# Mutating a minibinder against the copper chaperone PCu(A)C

The target is the copper chaperone PCu(A)C from Thalassotalea euphylliae.

Target sequence: MKLFVQLITAVTLFTASFHSVAKSAEIVVEDAYVREVIPGNSVTSAYMTITNQGGQAIKLVAAKSDDIPLIEIHEHTMHDGMMKMGQVAFVEIDANAQVKLQPMGLHLMMFDLEQPLAAGQQIAVTLVFDNNTSLDVNLPVRSIKTMKKQAKHHHH

Starting binder: MSAAEELAEAKRLLEKISAIYIQAEQLQKENSNPKVPRRIRRMIASLARDVGEIMPVVMAEIELGTYNVEEIREYYEALKKRLEELKEEIKKAQ

The predicted pose of the binder on its target:
Amino acid sequence: MKLFVQLITAVTLFTASFHSVAKSAEIVVEDAYVREVIPGNSVTSAYMTITNQGGQAIKLVAAKSDDIPLIEIHEHTMHDGMMKMGQVAFVEIDANAQVKLQPMGLHLMMFDLEQPLAAGQQIAVTLVFDNNTSLDVNLPVRSIKTMKKQAKHHHH
Amino acid sequence: MSAAEELAEAKRLLEKISAIYIQAEQLQKENSNPKVPRRIRRMIASLARDVGEIMPVVMAEIELGTYNVEEIREYYEALKKRLEELKEEIKKAQ
């Protein structure tokens, strides 16, 4: 038996084993923001795009923040001209797929805010998935009136 | 105004804001042609987005009893004005 042939076989088996270990889920969040909260208001909403680059479906099951006492996953729909909004238990994101949390759809509702959220601030949110992984996301606070505010200043 | 009258007014204003969303979505469909100026297409999309962001917050505030009728009215009047200005810009571009 030639030693060279045995070495090639061993290397091939090692590479096959390494390939099997690479099946981890990978999650990317983009275009994340939270709506401005003026003094006296205690409710807002947040939006983002979540991409699952992994080979298995995952579920977003919760969101948490040290700055936001209560965060819930909600869905907003229009059905026969009627607006409906309700809490959902999770958002399923298929393998190699993307879900948008966006106006008039799935979104995060944020409740019991004790402080205003001013445009330009950053809010740290932890997304929790059903596989016990989590992802920390920084959400810029954005004004829904940013363009109107700029236009007002330019008219002077 | 009584608490019941304030709640009814808040719900009425939310219905009016919802109608602005429906009109913005219709305008988006009617003006999707690339020959429509990009500025106008962006104004329509911005209005639809802004209305869509406000509605779930107002709905939650009404459900929780934390709404402010005058604040909701201010949102409605601002959005109504934007819709009217947008319709005028569309006419000018035709």
């Amino acid at each position: 038996m030639k030693l060279f042939v045995q070495l090639i076989t061993a290397v091939t088996l090692f590479t096959a084993s390494f390939h099997s270990v690479a099946k981890s889920a990978e999650i990317v969040v983009e275009d994340a923001y939270v709506r401005e909260v003026i003094p006296g208001n205690s409710v807002t909403s947040a939006y983002m795009t979540i991409t699952n680059q992994g080979g298995q479906a995952i579920k977003l099951v919760a969101a948490k923040s040290d700055d936001i006492p209560l965060i819930e996953i909600h869905e907003h729909t229009m059905h026969d001209g009627m607006m409906k909004m309700g809490q959902v238990a999770f958002v399923e994101i298929d393998a190699n797929a993307q879900v948008k949390l966006q106006p008039m759809g799935l979104h995060l509702m944020m409740f019991d805010l004790e402080q205003p959220l001013a445009a330009g601030q950053q809010i740290a949110v932890t997304l929790v998935f059903d596989n016990n992984t989590s992802l920390d996301v920084n959400l810029p606070v954005r004004s829904i009136k940013t363009m109107k505010k700029q236009a007002k200043h330019h008219h002077h | 105004m009584s608490a019941a009258e304030e709640l009814a007014e808040a719900k009425r204003l939310l219905e009016k804001i919802s109608a602005i969303y429906i009109q913005a979505e219709q305008l988006q469909k009617e003006n999707s042609n690339p020959k429509v100026p990009r500025r106008i297409r962006r104004m329509i999309a911005s209005l639809a987005r802004d209305v869509g962001e406000i509605m779930p917050v107002v709905m939650a505030e009404i459900e929780l009893g934390t709404y402010n009728v005058e604040e909701i009215r201010e949102y409605y009047e601002a959005l109504k004005k934007r819709l009217e200005e947008l319709k005028e810009e569309i006419k000018k571009a035709q």

All structures here are computer models, and every effect on binding is predicted from them rather than measured.

## 1. E61->T and A78->K

E61->T with A78->K renders the binder less potent in the prediction. On binder helix 2, the shorter threonine gives up the glutamate's packing against target V43, while on helix 3 the lysine reaches target T146. The trade looks unfavorable, though either mutation could be responsible. The starting binder remains the parent sequence.

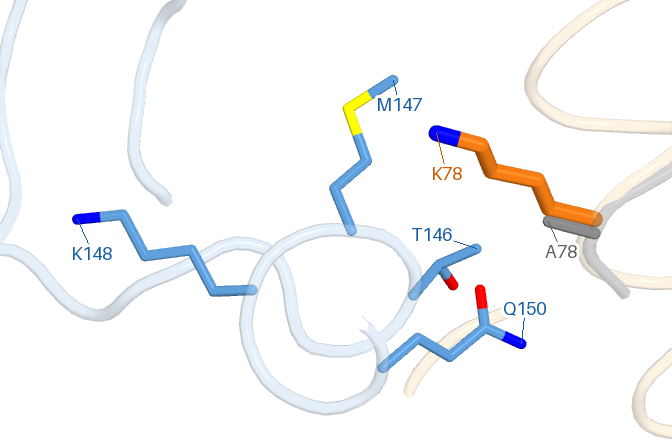
A78->K near target T146, M147, K148 and Q150, with the old side chain gray, the new one orange and target residues blue. Dashes in these pictures mark polar contacts in a single prediction; the description keeps to bonds found in a majority of the models.

## 2. Y21->V and E53->F

The Y21->V, E53->F mutant, set against the parent sequence, is predicted to be a much weaker binder. No reliable complex emerges, so only the old contacts can guide us. Y21 on helix 1 rests on target M104, while E53 on helix 2 hydrogen-bonds to target Y33 and lies against Y47 and P103. Valine has less reach than tyrosine, and phenylalanine cannot supply that hydrogen bond.

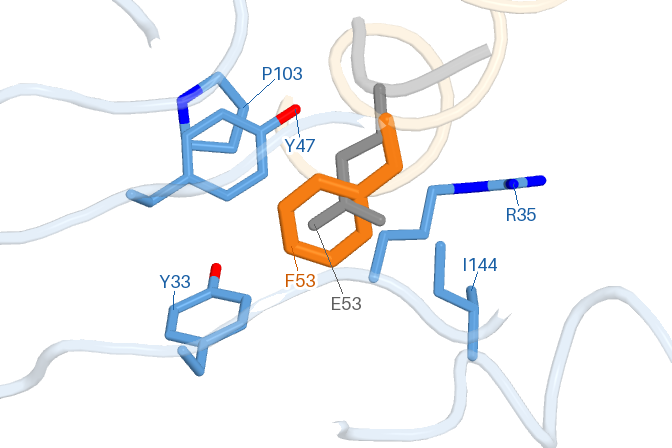
E53->F with target Y33, R35, Y47 and P103.

## 3. A60->F and E71->A

With the parent sequence as the baseline, A60->F plus E71->A lowers predicted affinity. The phenylalanine on helix 2 fills out a largely hydrophobic patch that alanine only grazes, meeting target V43, H74, M85, M109 and F111. But E71 on helix 3 loses its hydrogen bond to target N41, and binder P56 leaves target H107 for M109. Crowding or the missing bond may outweigh the added packing.

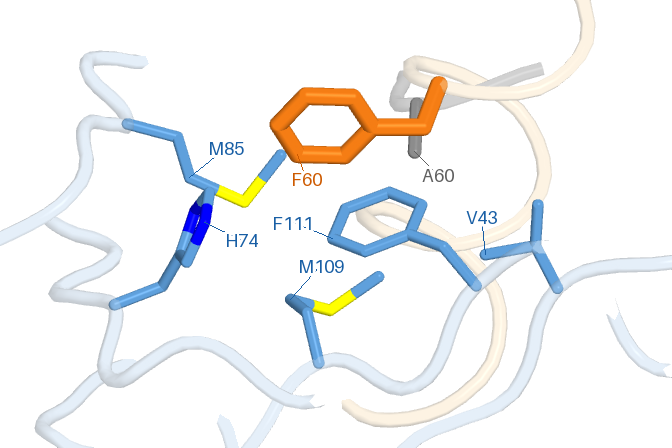
A60->F among target V43, H74, M85, M109 and F111.

## 4. L14->V and R82->Q

The predicted binding outlook for L14->V with R82->Q is neutral. Neither original residue holds a steady contact, and the new glutamine on helix 3 only brushes target T146. Small packing gains on helix 1 accompany small losses on helix 2, and the parent sequence stays.

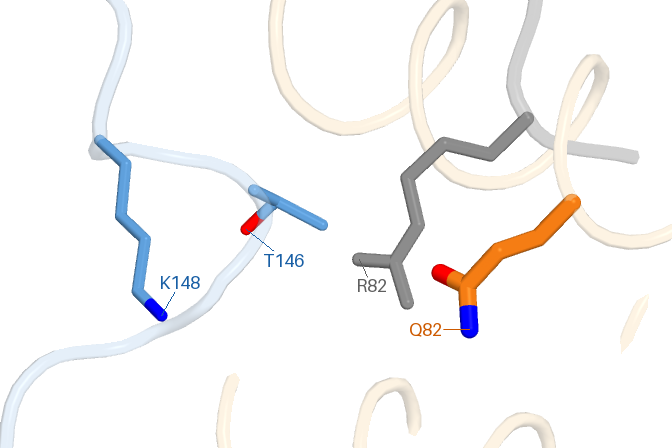
R82->Q near target T146 and K148.

## 5. P56->I and V57->A

P56->I with V57->A renders the modelled binder far less potent. In helix 2, P56 nestles against target H76, M85 and H107, and V57 covers target V43 and T44. Isoleucine keeps H76 and picks up M109, but alanine loses both of the valine's partners. The binder shifts, breaking helix 3's hydrogen bonds to target N41 and R35. Adding bulk at one position while removing it next door probably upsets the seating of the helix.

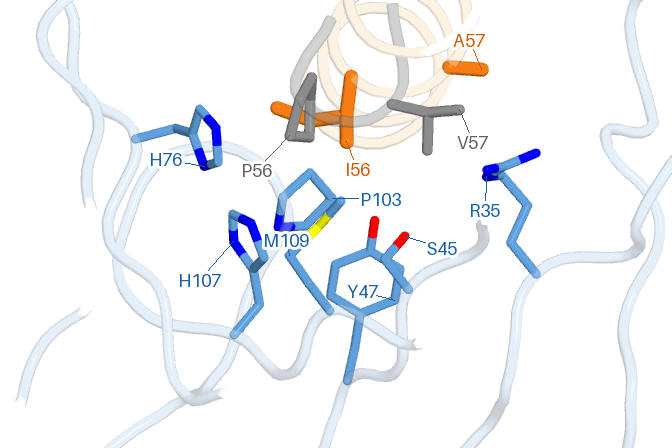
P56->I and V57->A with target R35, Y47, H76, H107 and M109.

## 6. E53->V and P56->S

Set against the parent sequence, the E53->V, P56->S mutant is a much weaker binder by prediction. Valine still lies against target Y47 and P103 and adds R35, but cannot hydrogen-bond to Y33. Serine bonds to target H76 in place of the proline's broader packing. The new polar contact seems a poor substitute for what the pair gives up.

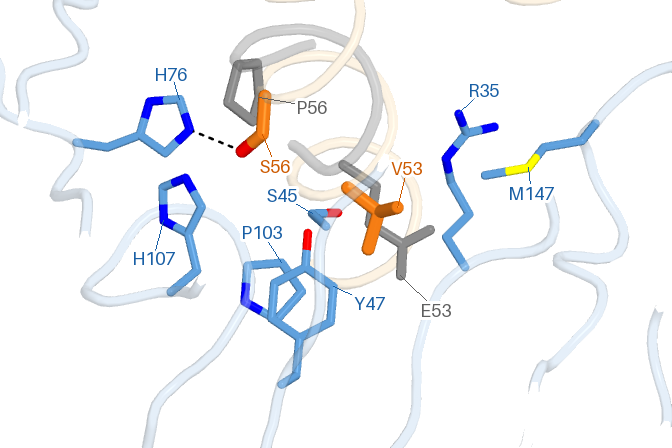
E53->V and P56->S with target R35, Y47, H76, P103 and H107.

## 7. L14->F and I54->N

Relative to the parent sequence, L14->F with I54->N lowers computed affinity. The phenylalanine reaches target M83, and the asparagine on helix 2 hydrogen-bonds to target R35 and touches M147. Binder D50 and R82 also gain bonds to target T146. Against this, binder E71 and Y75 lose their bonds to target N41 and R35, and P56 slips off target M85. The new contacts appear to displace useful ones.

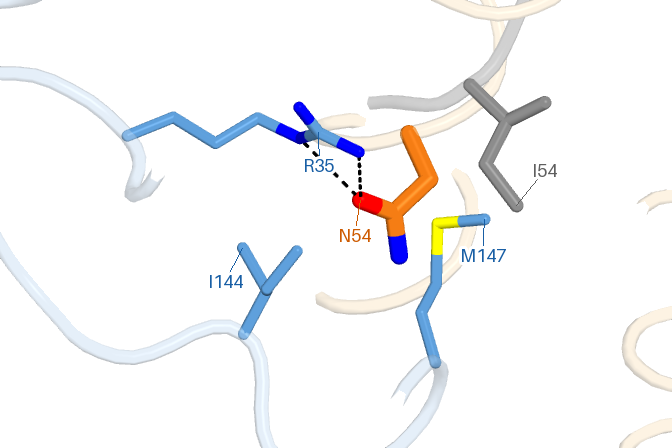
I54->N with target R35, I144 and M147.

## 8. R49->Y and E53->Q

For R49->Y with E53->Q, the predicted outlook is strongly negative, and the binder finds no convincing placement. R49 on helix 2 only skims target Y33 and P103 in the parent sequence. Glutamine keeps the size of E53 and can still hydrogen-bond, which hints that the negative charge matters, although the tyrosine may contribute to the loss.

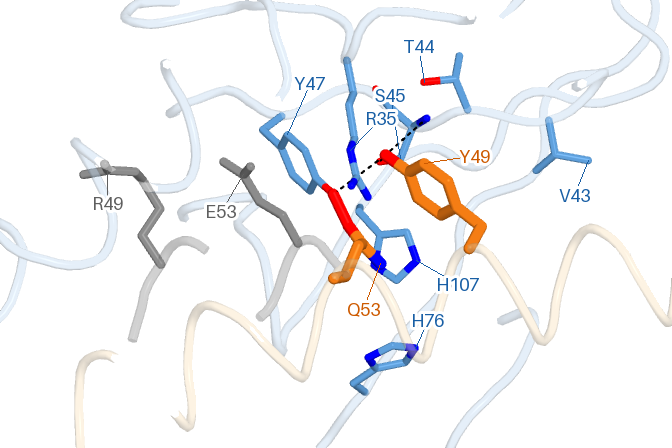
E53->Q and R49->Y with target R35, V43, T44, Y47 and H76.

## 9. D50->E and P56->A

D50->E with P56->A renders the binder more potent in the prediction. D50 on helix 2 has no steady partner, but glutamate, a methylene longer, forms a salt bridge with target R35 and hydrogen-bonds to T146, including its backbone. Binder E53 now pairs with R35 too, and R82 bonds to T146.

A56 sits only lightly against the proline's old partners, yet alanine suits a helix better and may let it settle. The credit cannot be divided, and both mutations enter the parent sequence.

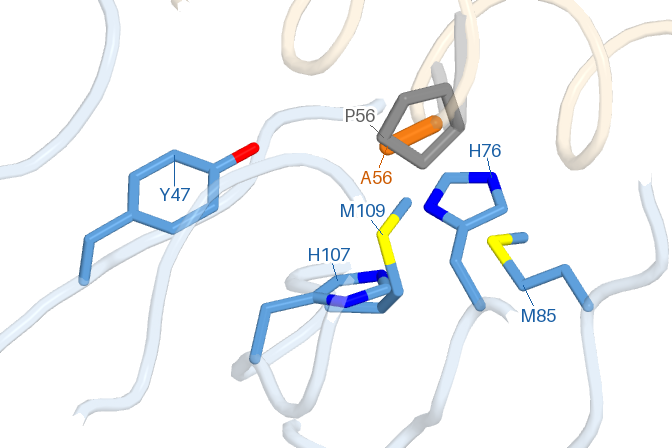
P56->A facing target Y47, H76, M85, H107 and M109.

## 10. M43->R and R82->W

The M43->R, R82->W mutant is predicted to bind about as well as the new parent sequence. Binder position 43 on helix 2 stays clear of the target with either residue. Tryptophan swaps the arginine's hydrogen bond to target T146 for packing on K145 and T146, apparently an even exchange. The mutant is not kept.

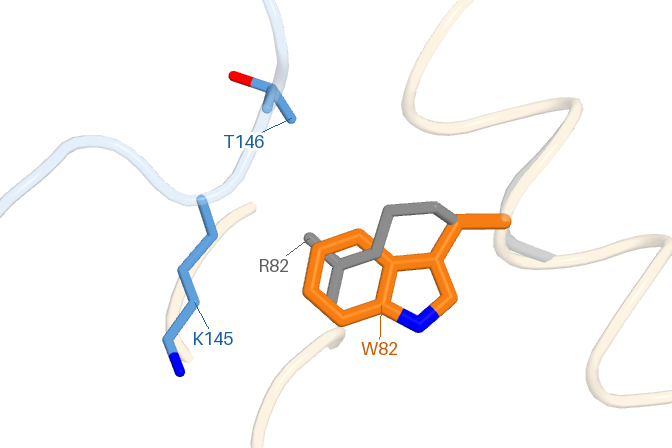
R82->W with target K145 and T146.

## 11. K16->L and R82->W

K16->L with R82->W keeps predicted affinity at the level of the parent sequence. Position 16 on helix 1 makes no lasting contact before or after. The tryptophan lies against target K145 and binder A78 closes on target T146, but E50 loses a hydrogen bond to that threonine. Gains and losses seem to cancel, and the parent sequence stands.

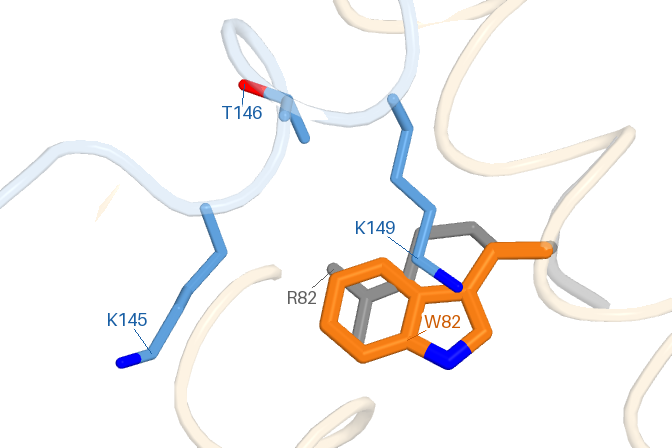
R82->W with target K145, T146 and K149.

## 12. K16->L and V57->T

The predicted outlook for K16->L with V57->T is sharply negative. L16 again stays off the target and was tolerated in the previous mutant, so suspicion falls on the threonine. It matches valine in shape and still touches target T44, but now hydrogen-bonds to target R35, while binder E53 loses its salt bridge to that arginine. The hydroxyl may be drawing R35 away from a better partner.

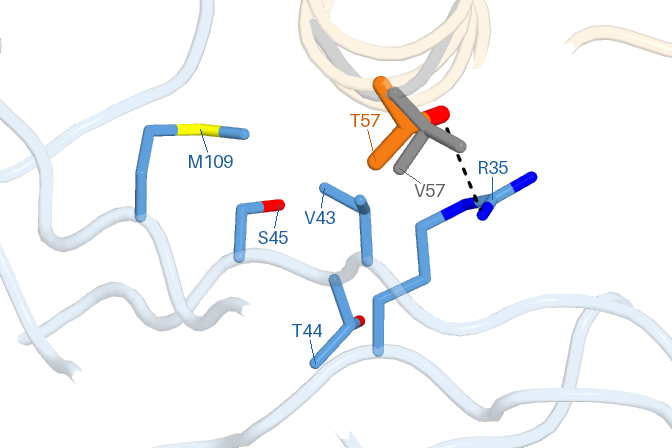
V57->T with target R35, V43, T44 and S45.

## 13. I22->L and E53->L

I22->L with E53->L renders the binder far less potent by prediction, with no dependable model of the complex. The first is a conservative swap on helix 1, where isoleucine only grazes target M78. The second removes the carboxylate that engages target Y33 and R35, making it the likelier cause.

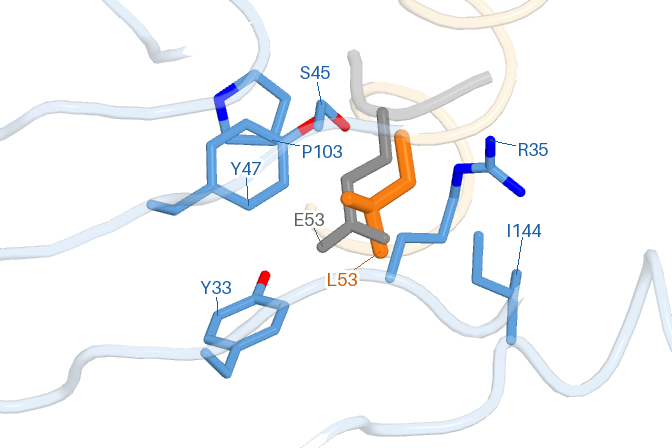
E53->L with target Y33, R35, Y47 and P103.

## 14. E61->Q and R82->W

The E61->Q, R82->W mutant, set against the parent sequence, is a stronger predicted binder. As in mutant 11, tryptophan lies on target K145, binder A78 meets target T146, and E50 gives up a bond to it. Since both earlier W82 mutants were neutral, the difference points toward Q61, alone or together with the tryptophan. The glutamine removes a charge but only brushes target N41, so the contacts do not explain the gain. Both mutations are carried forward.

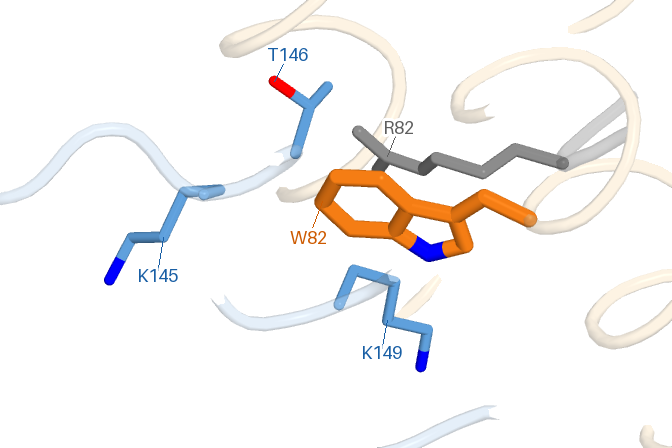
R82->W beside target K145, T146 and K149.

## 15. E53->G and I54->L

With this parent sequence as the baseline, E53->G plus I54->L greatly lowers predicted affinity. Glycine forfeits the hydrogen bond to target Y33, the salt bridge to R35 and the close packing on Y47 and P103, and it also tends to destabilize a helix. L54, like the isoleucine, hardly reaches the target, so the glycine probably accounts for most of the loss.

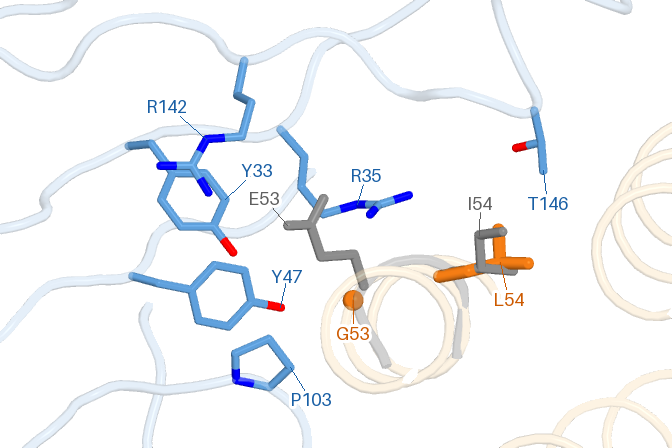
E53->G and I54->L with target Y33, R35, Y47, P103 and T146.

## 16. S18->F and R49->W

The modelled outlook for S18->F with R49->W is neutral. Phenylalanine on helix 1 settles among target M78, M83 and M104, whose flexible side chains suit an aromatic ring. Tryptophan removes a positive charge near target R142, hydrogen-bonds to Y33 and rests on Q102 and P103. The contacts do not reveal why this brings no gain, and neither mutation is kept.

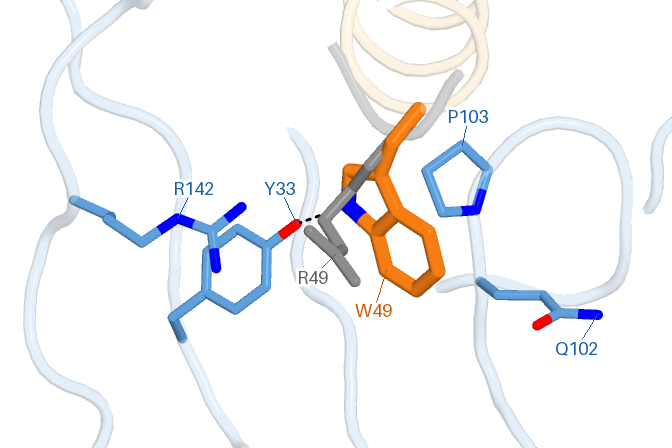
R49->W with target Y33, Q102, P103 and R142.

## 17. Y75->T and K81->L

Y75->T with K81->L leaves the binder neither more nor less potent in the prediction. Both lie on helix 3. Y75 no longer hydrogen-bonds to target R35 in this parent sequence, so it probably has little to lose. Leucine reaches target H153 near the chain's end, while binder E50 loses its packing on target T146. The parent sequence is unchanged.

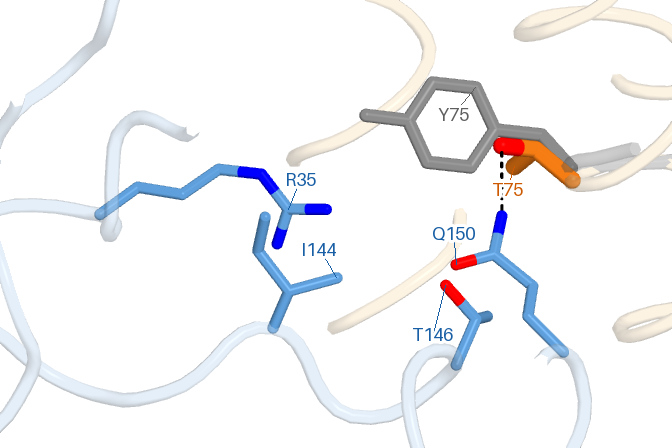
Y75->T with target R35, I144, T146 and Q150.

## 18. E50->S and A78->L

The E50->S, A78->L mutant is predicted to be much weaker than the parent sequence. Short, uncharged serine loses the salt bridge to target R35 and the hydrogen bond to the K145 backbone. Both new side chains lie against target I144 as the binder shifts, pulling its L79 and W82 off target T146 and K145. Losing the acid and enlarging the alanine could each contribute.

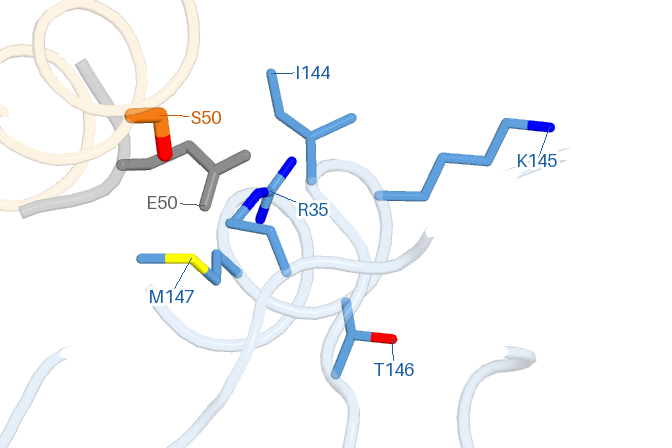
E50->S with target R35, I144, K145, T146 and M147.

## What the predictions favor

The best design is mutant 14, which carries D50->E, P56->A, E61->Q and R82->W and is predicted to bind far better than the starting binder, with a confidently modelled interface.

Final binder: MSAAEELAEAKRLLEKISAIYIQAEQLQKENSNPKVPRRIRRMIASLAREVGEIMAVVMAQIELGTYNVEEIREYYEALKKWLEELKEEIKKAQ

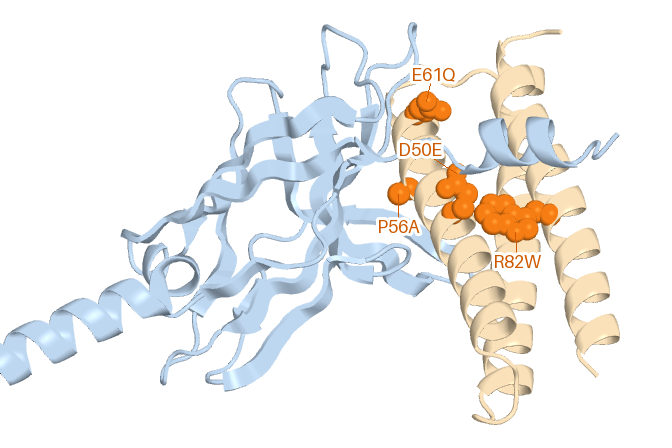
The final complex, with the target pale blue, the binder pale orange and the side chains that differ from the start as orange spheres.

Above all, the predictions favor glutamates at binder positions 50 and 53, both paired with target R35. E50 also reaches the target's K145 backbone, and E53 bonds to its Y33. Every mutant replacing either glutamate fares much worse, though each carries a second mutation.

Around this polar center, the models favor nonpolar packing: binder V57 on target T44, M55 and Y21 on target M104, M59 on target H76, K84 and M85, and L64 on target F111. Alanine at 56 and glutamine at 61 belong to the favored combinations. On helix 3, E71 bonds to target N41, A78 and L79 rest on target T146, and W82 covers target K145.

The changes to avoid are removing either central glutamate, shrinking V57 or making it polar, and probably enlarging A56 or A78. Extra contacts are no guarantee of higher predicted affinity, especially when they disturb the pairing with target R35.